The target was a FAS1 domain-containing protein.

Target sequence: MPTIVDIAVNNEGFSTLVAAVQAAGLVEALQSPGPFTVFAPNDAAFAKLPAGTVQTLVQNPPQLARILKFHVVAGKYTQDQLIALGTVDSLEGAPIPIDGPFDSDGSDGDGSFEVKNATVLAADIEADNGIIHVIDTVMLMG

Starting binder sequence: SHRRILATMFEIAGSSELAEEWFQTFLKLFKSPEIQKKLREDFAELKKEFEARKAAEAAAAKKNQ

Here is the predicted structure of the unmutated complex.
């Protein structure tokens, strides 16, 4: 089974995330046995940031690492487990609130949920060392 | 293939030197010599394109001074 890093590097939609993880020096940490839960912004999520934001962040690896660690949780948590917990602590230390499942129209059909300010686009992507939930927005602590 | 990820390294790093550092870490993620060879070829191509763009940008900036 591929690791979290293997999944990310073999999906062109995560090109910005992969580069950011490398710039922050977190590749080897995310290759460890974990397990980890990763809230992974895709390239469209990164594109929502103001122009030049990622380029600025890679010039400050400690700050970038803190932001990326906010996207990582120690432990393997499925969508249902996250919803039941209501909050989970990130590797950075700050809590991530879990909201949902959302039914913006009162329906439960799509089962979408939010992690802080981001909507989960695809959940429960299993990896050898954890689980990935794809999000539509980069989570910021603040 | 992995060409988009390699191109993104140059766009975000803004220098060949930093992109090269990230590439060496990235290359270690793959065990197959055939995949590593393709990655090195693609990276070399992208490096040439990046350096050509930097040279063209520098030439254009000099004209505007």

All structures and binding outcomes here were predicted from models of the binder with its target, and none was measured.

## Step 1: binder Phe30

Judged against the starting design, the first template, tryptophan in place of Phe30 diminished predicted binding. Both rings, in the loop after helix 2, rested against the target's Val9, so the contacts did not explain the loss. Phenylalanine stayed.

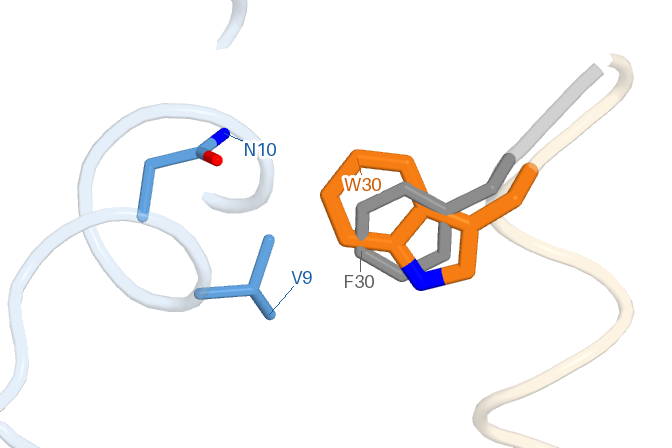
Tryptophan in place of Phe30 near the target's Val9 and Asn10, with the old side chain gray, the new one orange and target residues blue. Only one of the repeated predictions is pictured each time, with dashes for its possible hydrogen bonds; only those that persist from model to model count as bonds in the text.

## Step 2: binder Met9 and Trp22

With glycine in place of Met9 and phenylalanine in place of Trp22, predicted binding deteriorated sharply. No reliable complex emerged. Met9 in helix 1 had only grazed the target's Gln22, while Trp22 in helix 2 had covered Gln22, Ala23 and Val58 and made a backbone hydrogen bond with Gln22. Glycine may have loosened the helix, or the smaller ring may have covered too little. Both mutations were dropped.

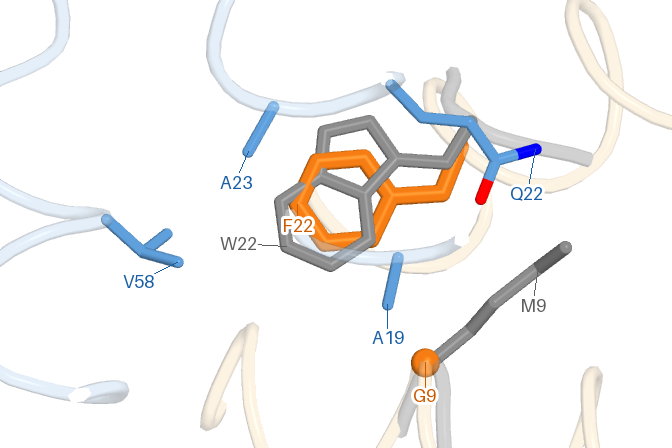
Glycine in place of Met9 and phenylalanine in place of Trp22, with the target's Ala19, Gln22, Ala23 and Val58.

## Step 3: binder Ser32

Aspartate in place of Ser32 left the predicted interaction essentially undisturbed. Neither residue at this loop position made lasting contact with the target, which presumably made the added charge unimportant. The template kept serine.

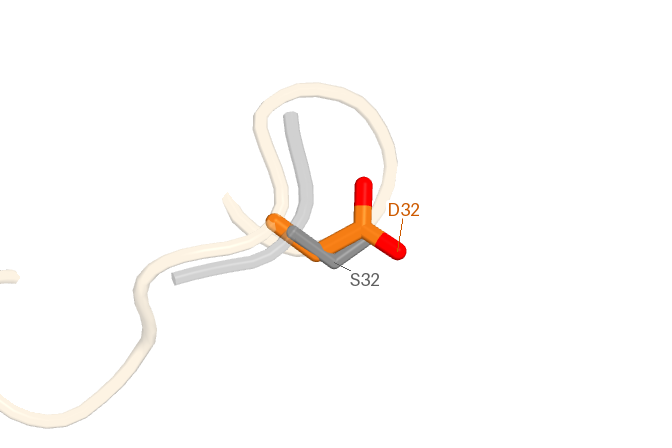
Aspartate in place of Ser32, with no target residue close enough to draw.

## Step 4: binder Ser1 and Leu29

Against the template, alanine in place of Ser1 and valine in place of Leu29 conferred diminished predicted binding. At the N-terminus, Ala1 leaned on the target's Glu12, which serine had merely brushed. In helix 2, Val29 kept leucine's contact with the target's Val5 and added Val9. The binder's Thr8 also reached the target's Thr16, but its Trp22 lost the backbone hydrogen bond to Gln22. Neither mutation could be singled out, and the pair was discarded.

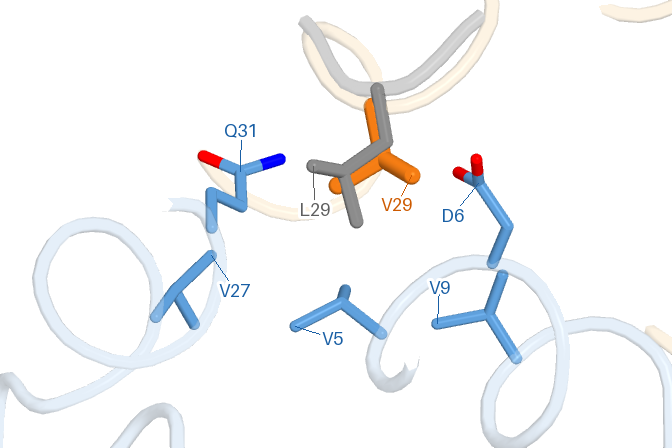
Valine in place of Leu29, with the target's Val5, Asp6, Val9, Val27 and Gln31.

## Step 5: binder His2

For the variant with valine in place of His2, predicted binding fell steeply. His2, in the N-terminal loop, had hydrogen-bonded to the target's Asn10, and the variant could not be placed on the target with confidence. Valine's side chain cannot form such a bond, which suggested that this polar contact helped anchor the binder. Histidine stayed.

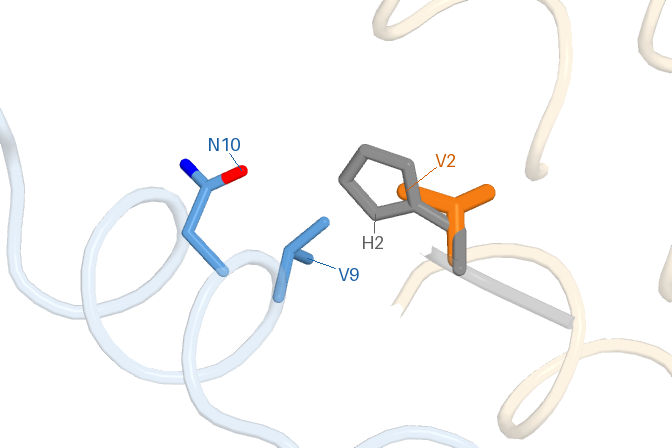
Valine in place of His2, with the target's Val9 and Asn10.

## Step 6: binder Ile5

Due to leucine in place of Ile5, the predicted interaction was undermined. Both helix 1 residues touched the target's Val9, Ser15 and Val18. Elsewhere, however, the binder's Thr8 lost its hydrogen bond to Ser15, Phe26 left Val18, and Phe30 left Val9. Leucine's different branching may have shifted how the binder sat, and it was not adopted.

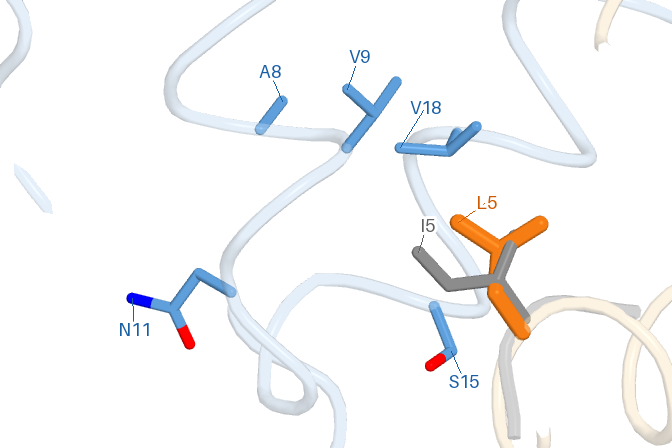
Leucine in place of Ile5, with the target's Ala8, Val9, Asn11, Ser15 and Val18.

## Step 7: binder Thr25

Compared with the template, glycine in place of Thr25 conferred improved predicted binding. Threonine in helix 2 had lain against the target's Val27, whereas glycine only skimmed Gln22. Losing a contact did not explain the gain, though removing the side chain may have let the helix settle more comfortably. This variant became the template.

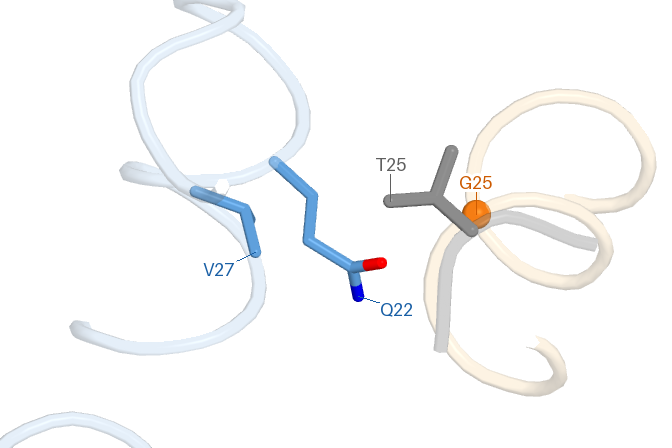
Glycine in place of Thr25, with the target's Gln22 and Val27.

## Step 8: binder Trp22

For the variant with tyrosine in place of Trp22, modelled binding deteriorated. In the new template, tryptophan spanned the target's Ala19, Ala23 and Val58, but tyrosine reached only Ala23. A single ring seemed too small for this nonpolar patch, and tryptophan was retained.

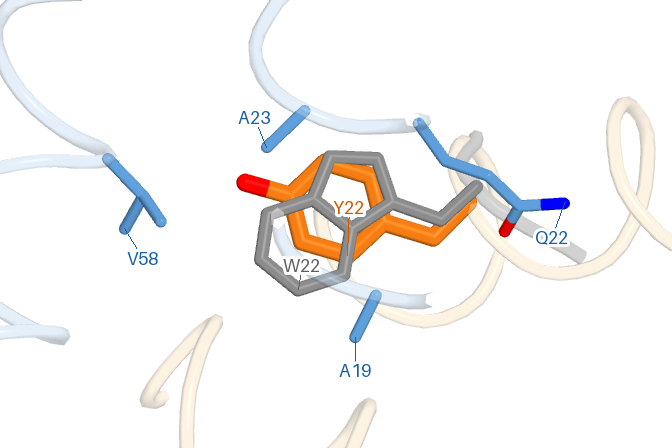
Tyrosine in place of Trp22, with the target's Ala19, Gln22, Ala23 and Val58.

## Step 9: binder Phe26

Due to tryptophan in place of Phe26, the predicted interaction was severely undermined. Phenylalanine in helix 2 had nestled against the target's Val9, Val18 and Gln22, while the variant gave no trustworthy binding arrangement. The larger ring probably did not fit that space, and the template was unchanged.

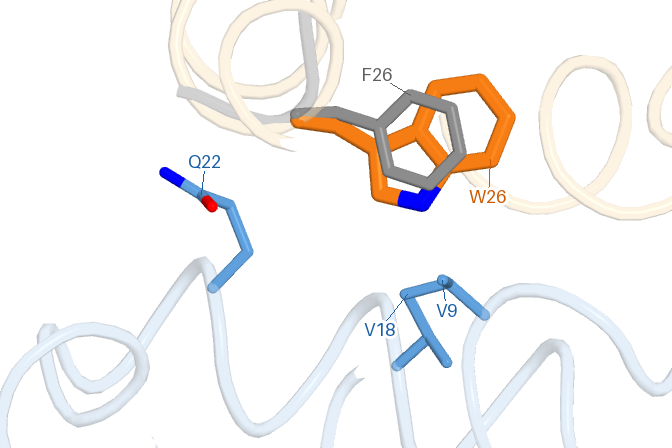
Tryptophan in place of Phe26, with the target's Val9, Val18 and Gln22.

## Step 10: binder Arg4

Judged against the template, glutamine in place of Arg4 diminished predicted binding. Arginine in helix 1 had lain along the target's Glu12, but glutamine made only glancing contact with Glu12 and Ser15. A shorter, neutral side chain may have suited this acidic neighbor less well. Arginine stayed.

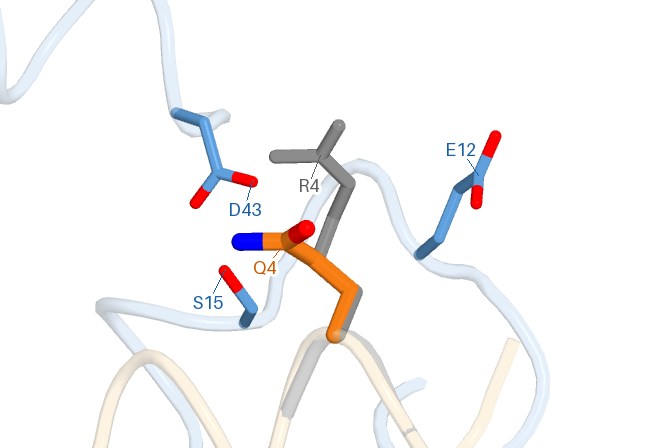
Glutamine in place of Arg4, with the target's Glu12, Ser15 and Asp43.

## Step 11: binder Met9 and Glu11

With glutamine in place of Met9 and lysine in place of Glu11, predicted binding deteriorated greatly. The original helix 1 residues had only brushed the target, Met9 at Gln22 and Glu11 at Gln55, yet the variant yielded no dependable complex. Such faint contacts did not explain the loss. Met9 may have supported the binder's own fold, although it was never changed alone. Neither mutation was kept.

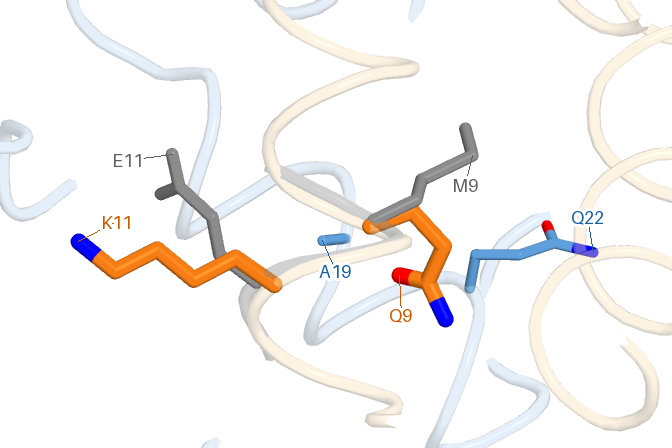
Glutamine in place of Met9 and lysine in place of Glu11, with the target's Ala19 and Gln22.

## Step 12: binder Ile12 and Leu29

Due to leucine in place of Ile12 together with valine in place of Leu29, the predicted interaction was reinforced. In helix 1, isoleucine had touched the target's Thr16, Val54 and Val58. Leucine met Val54 and Gln55, and the neighboring binder residue Ala13 gained a backbone hydrogen bond to the target's Gln59. Val29 again added the target's Val9 to Val5. Since Val29 had also appeared in the weaker pair of step 4, its own effect remained uncertain. Both mutations entered the template.

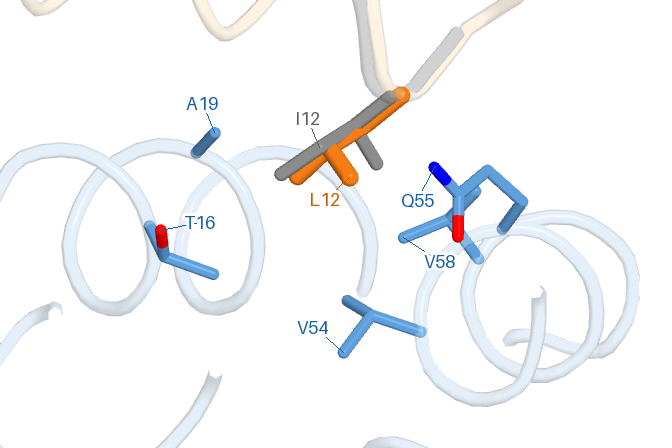
Leucine in place of Ile12, with the target's Thr16, Ala19, Val54, Gln55 and Val58.

## Step 13: binder Lys38

Relative to the template, arginine in place of Lys38 conferred no real change in predicted binding. This helix 3 position had no persistent target contact with either residue, and the swap preserved the charge. Lysine stayed.

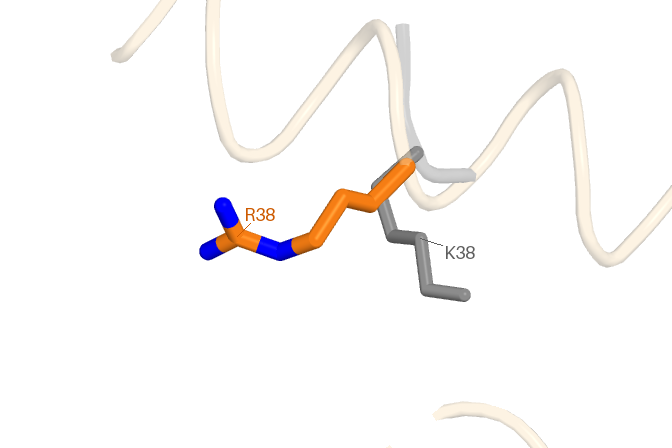
Arginine in place of Lys38, with no target residue near enough to show.

## Step 14: binder Ile5

For the variant with histidine in place of Ile5, predicted binding improved. Histidine kept the contacts with the target's Val9, Ser15 and Val18, added Glu12, and hydrogen-bonded to the backbone of Ala8 and Asn11. The binder's Leu12 also reached the target's Thr16, and its Trp22 regained Ala19. The ring apparently filled the site while satisfying backbone groups, which the side chains of isoleucine and leucine could not do. This variant became the template.

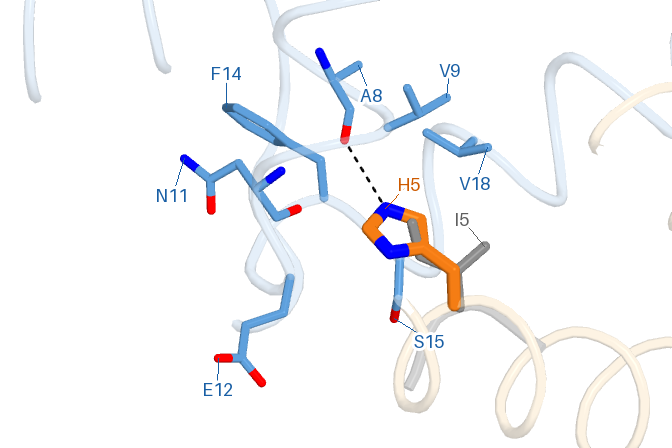
Histidine in place of Ile5, with the target's Ala8, Val9, Asn11, Glu12, Phe14, Ser15 and Val18.

## Step 15: binder Arg4 and Phe26

Due to lysine in place of Arg4 and methionine in place of Phe26, the predicted interaction was badly undermined. Lysine kept the contact with the target's Glu12 and added a salt bridge to Asp43. Methionine only grazed the target's Val9 and Gln22, where phenylalanine had sat firmly on Val9 and Val18, and the binder's His5 lost Glu12. The missing ring was a plausible cause, but the mutations were not separated. Both were dropped.

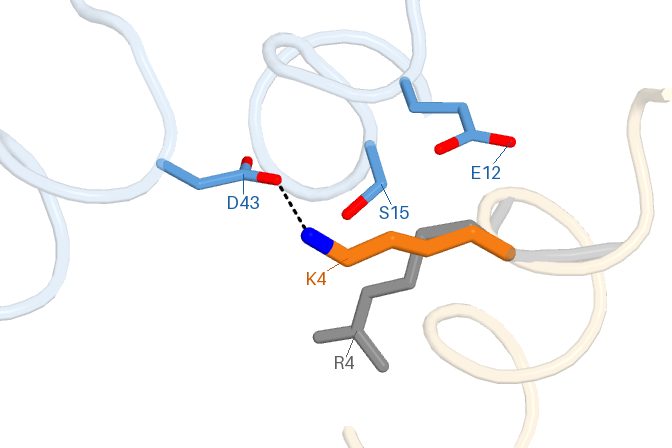
Lysine in place of Arg4, with the target's Glu12, Ser15 and Asp43.

## Step 16: binder Trp22

Judged against the template, histidine in place of Trp22 conferred diminished predicted binding. Histidine kept the target's Gln22 and Ala23 but lost Ala19 and Val58, and the binder's His5 slipped off Glu12. As with tyrosine, a smaller and more polar ring seemed unable to span the patch. Tryptophan stayed.

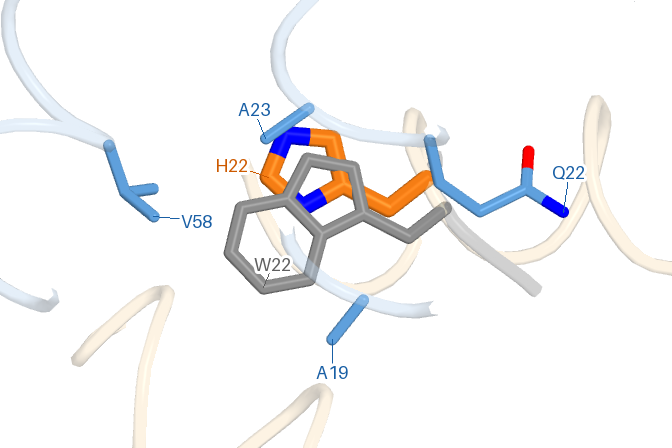
Histidine in place of Trp22, with the target's Ala19, Gln22, Ala23 and Val58.

## Step 17: binder Glu11

For the variant with arginine in place of Glu11, predicted binding persisted about unchanged. Glutamate had skimmed the target's Gln55, and arginine skimmed Gln55 and Thr16. Tolerance of this charge reversal hinted that the loss in step 11 owed more to replacing Met9. The template kept glutamate.

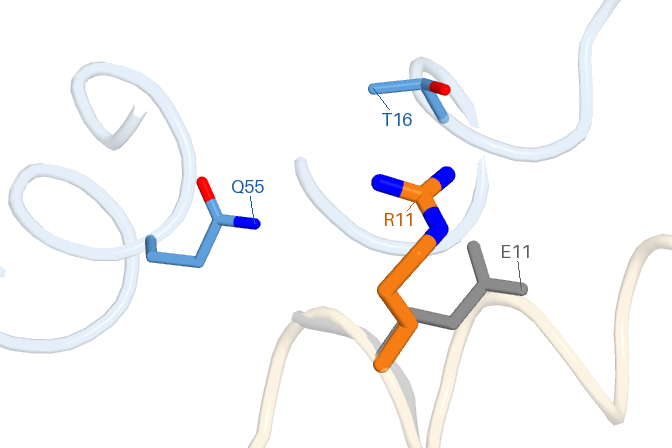
Arginine in place of Glu11, with the target's Thr16 and Gln55.

## What the predictions favored

The best design came from step 14 and carried His5, Leu12, Gly25 and Val29. Its complex was modelled with confidence, and its predicted binding was far better than that of the starting design.

Final binder sequence: SHRRHLATMFELAGSSELAEEWFQGFLKVFKSPEIQKKLREDFAELKKEFEARKAAEAAAAKKNQ

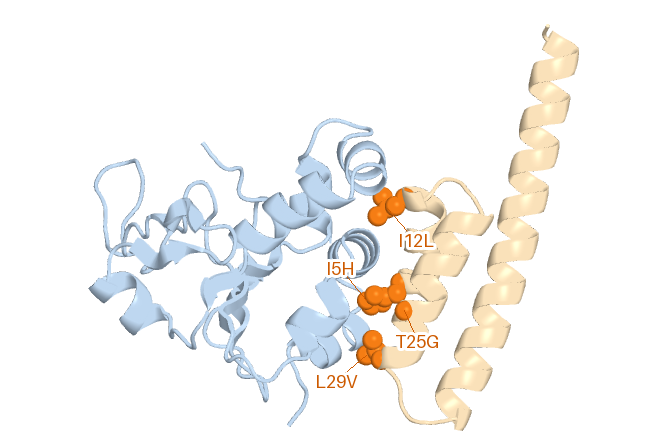
The whole final complex, with the target pale blue, the binder pale orange and side chains that differ from the start as orange spheres.

The predictions favored polar groups near the binder's N-terminus: His2 bonding to the target's Asn10, Arg4 beside Glu12, and His5 bonding to the backbone of Ala8 and Asn11 while covering Val9 and Val18. Further along helix 1, Thr8, never varied, bonded to the target's Ser15, and Ala13 bonded through its backbone to Gln59.

The rest of the interface favored nonpolar side chains of the right size: Trp22 across the target's Ala19, Gln22, Ala23 and Val58, Phe26 on Val9 and Val18, and Phe30 on Val9. Leu12, against the target's Thr16, Val54 and Gln55, and Val29, against Val5 and Val9, were favored as a pair. Glycine was preferred to threonine at binder position 25.

In the binder, the predictions argued against valine at position 2, glutamine at 4, leucine at 5, smaller rings at 22, and tryptophan at 26 or 30. Replacing Met9 or putting methionine at 26 also looked risky, though each was tried only alongside another mutation. The single mutations at positions 11, 32 and 38 made little predicted difference.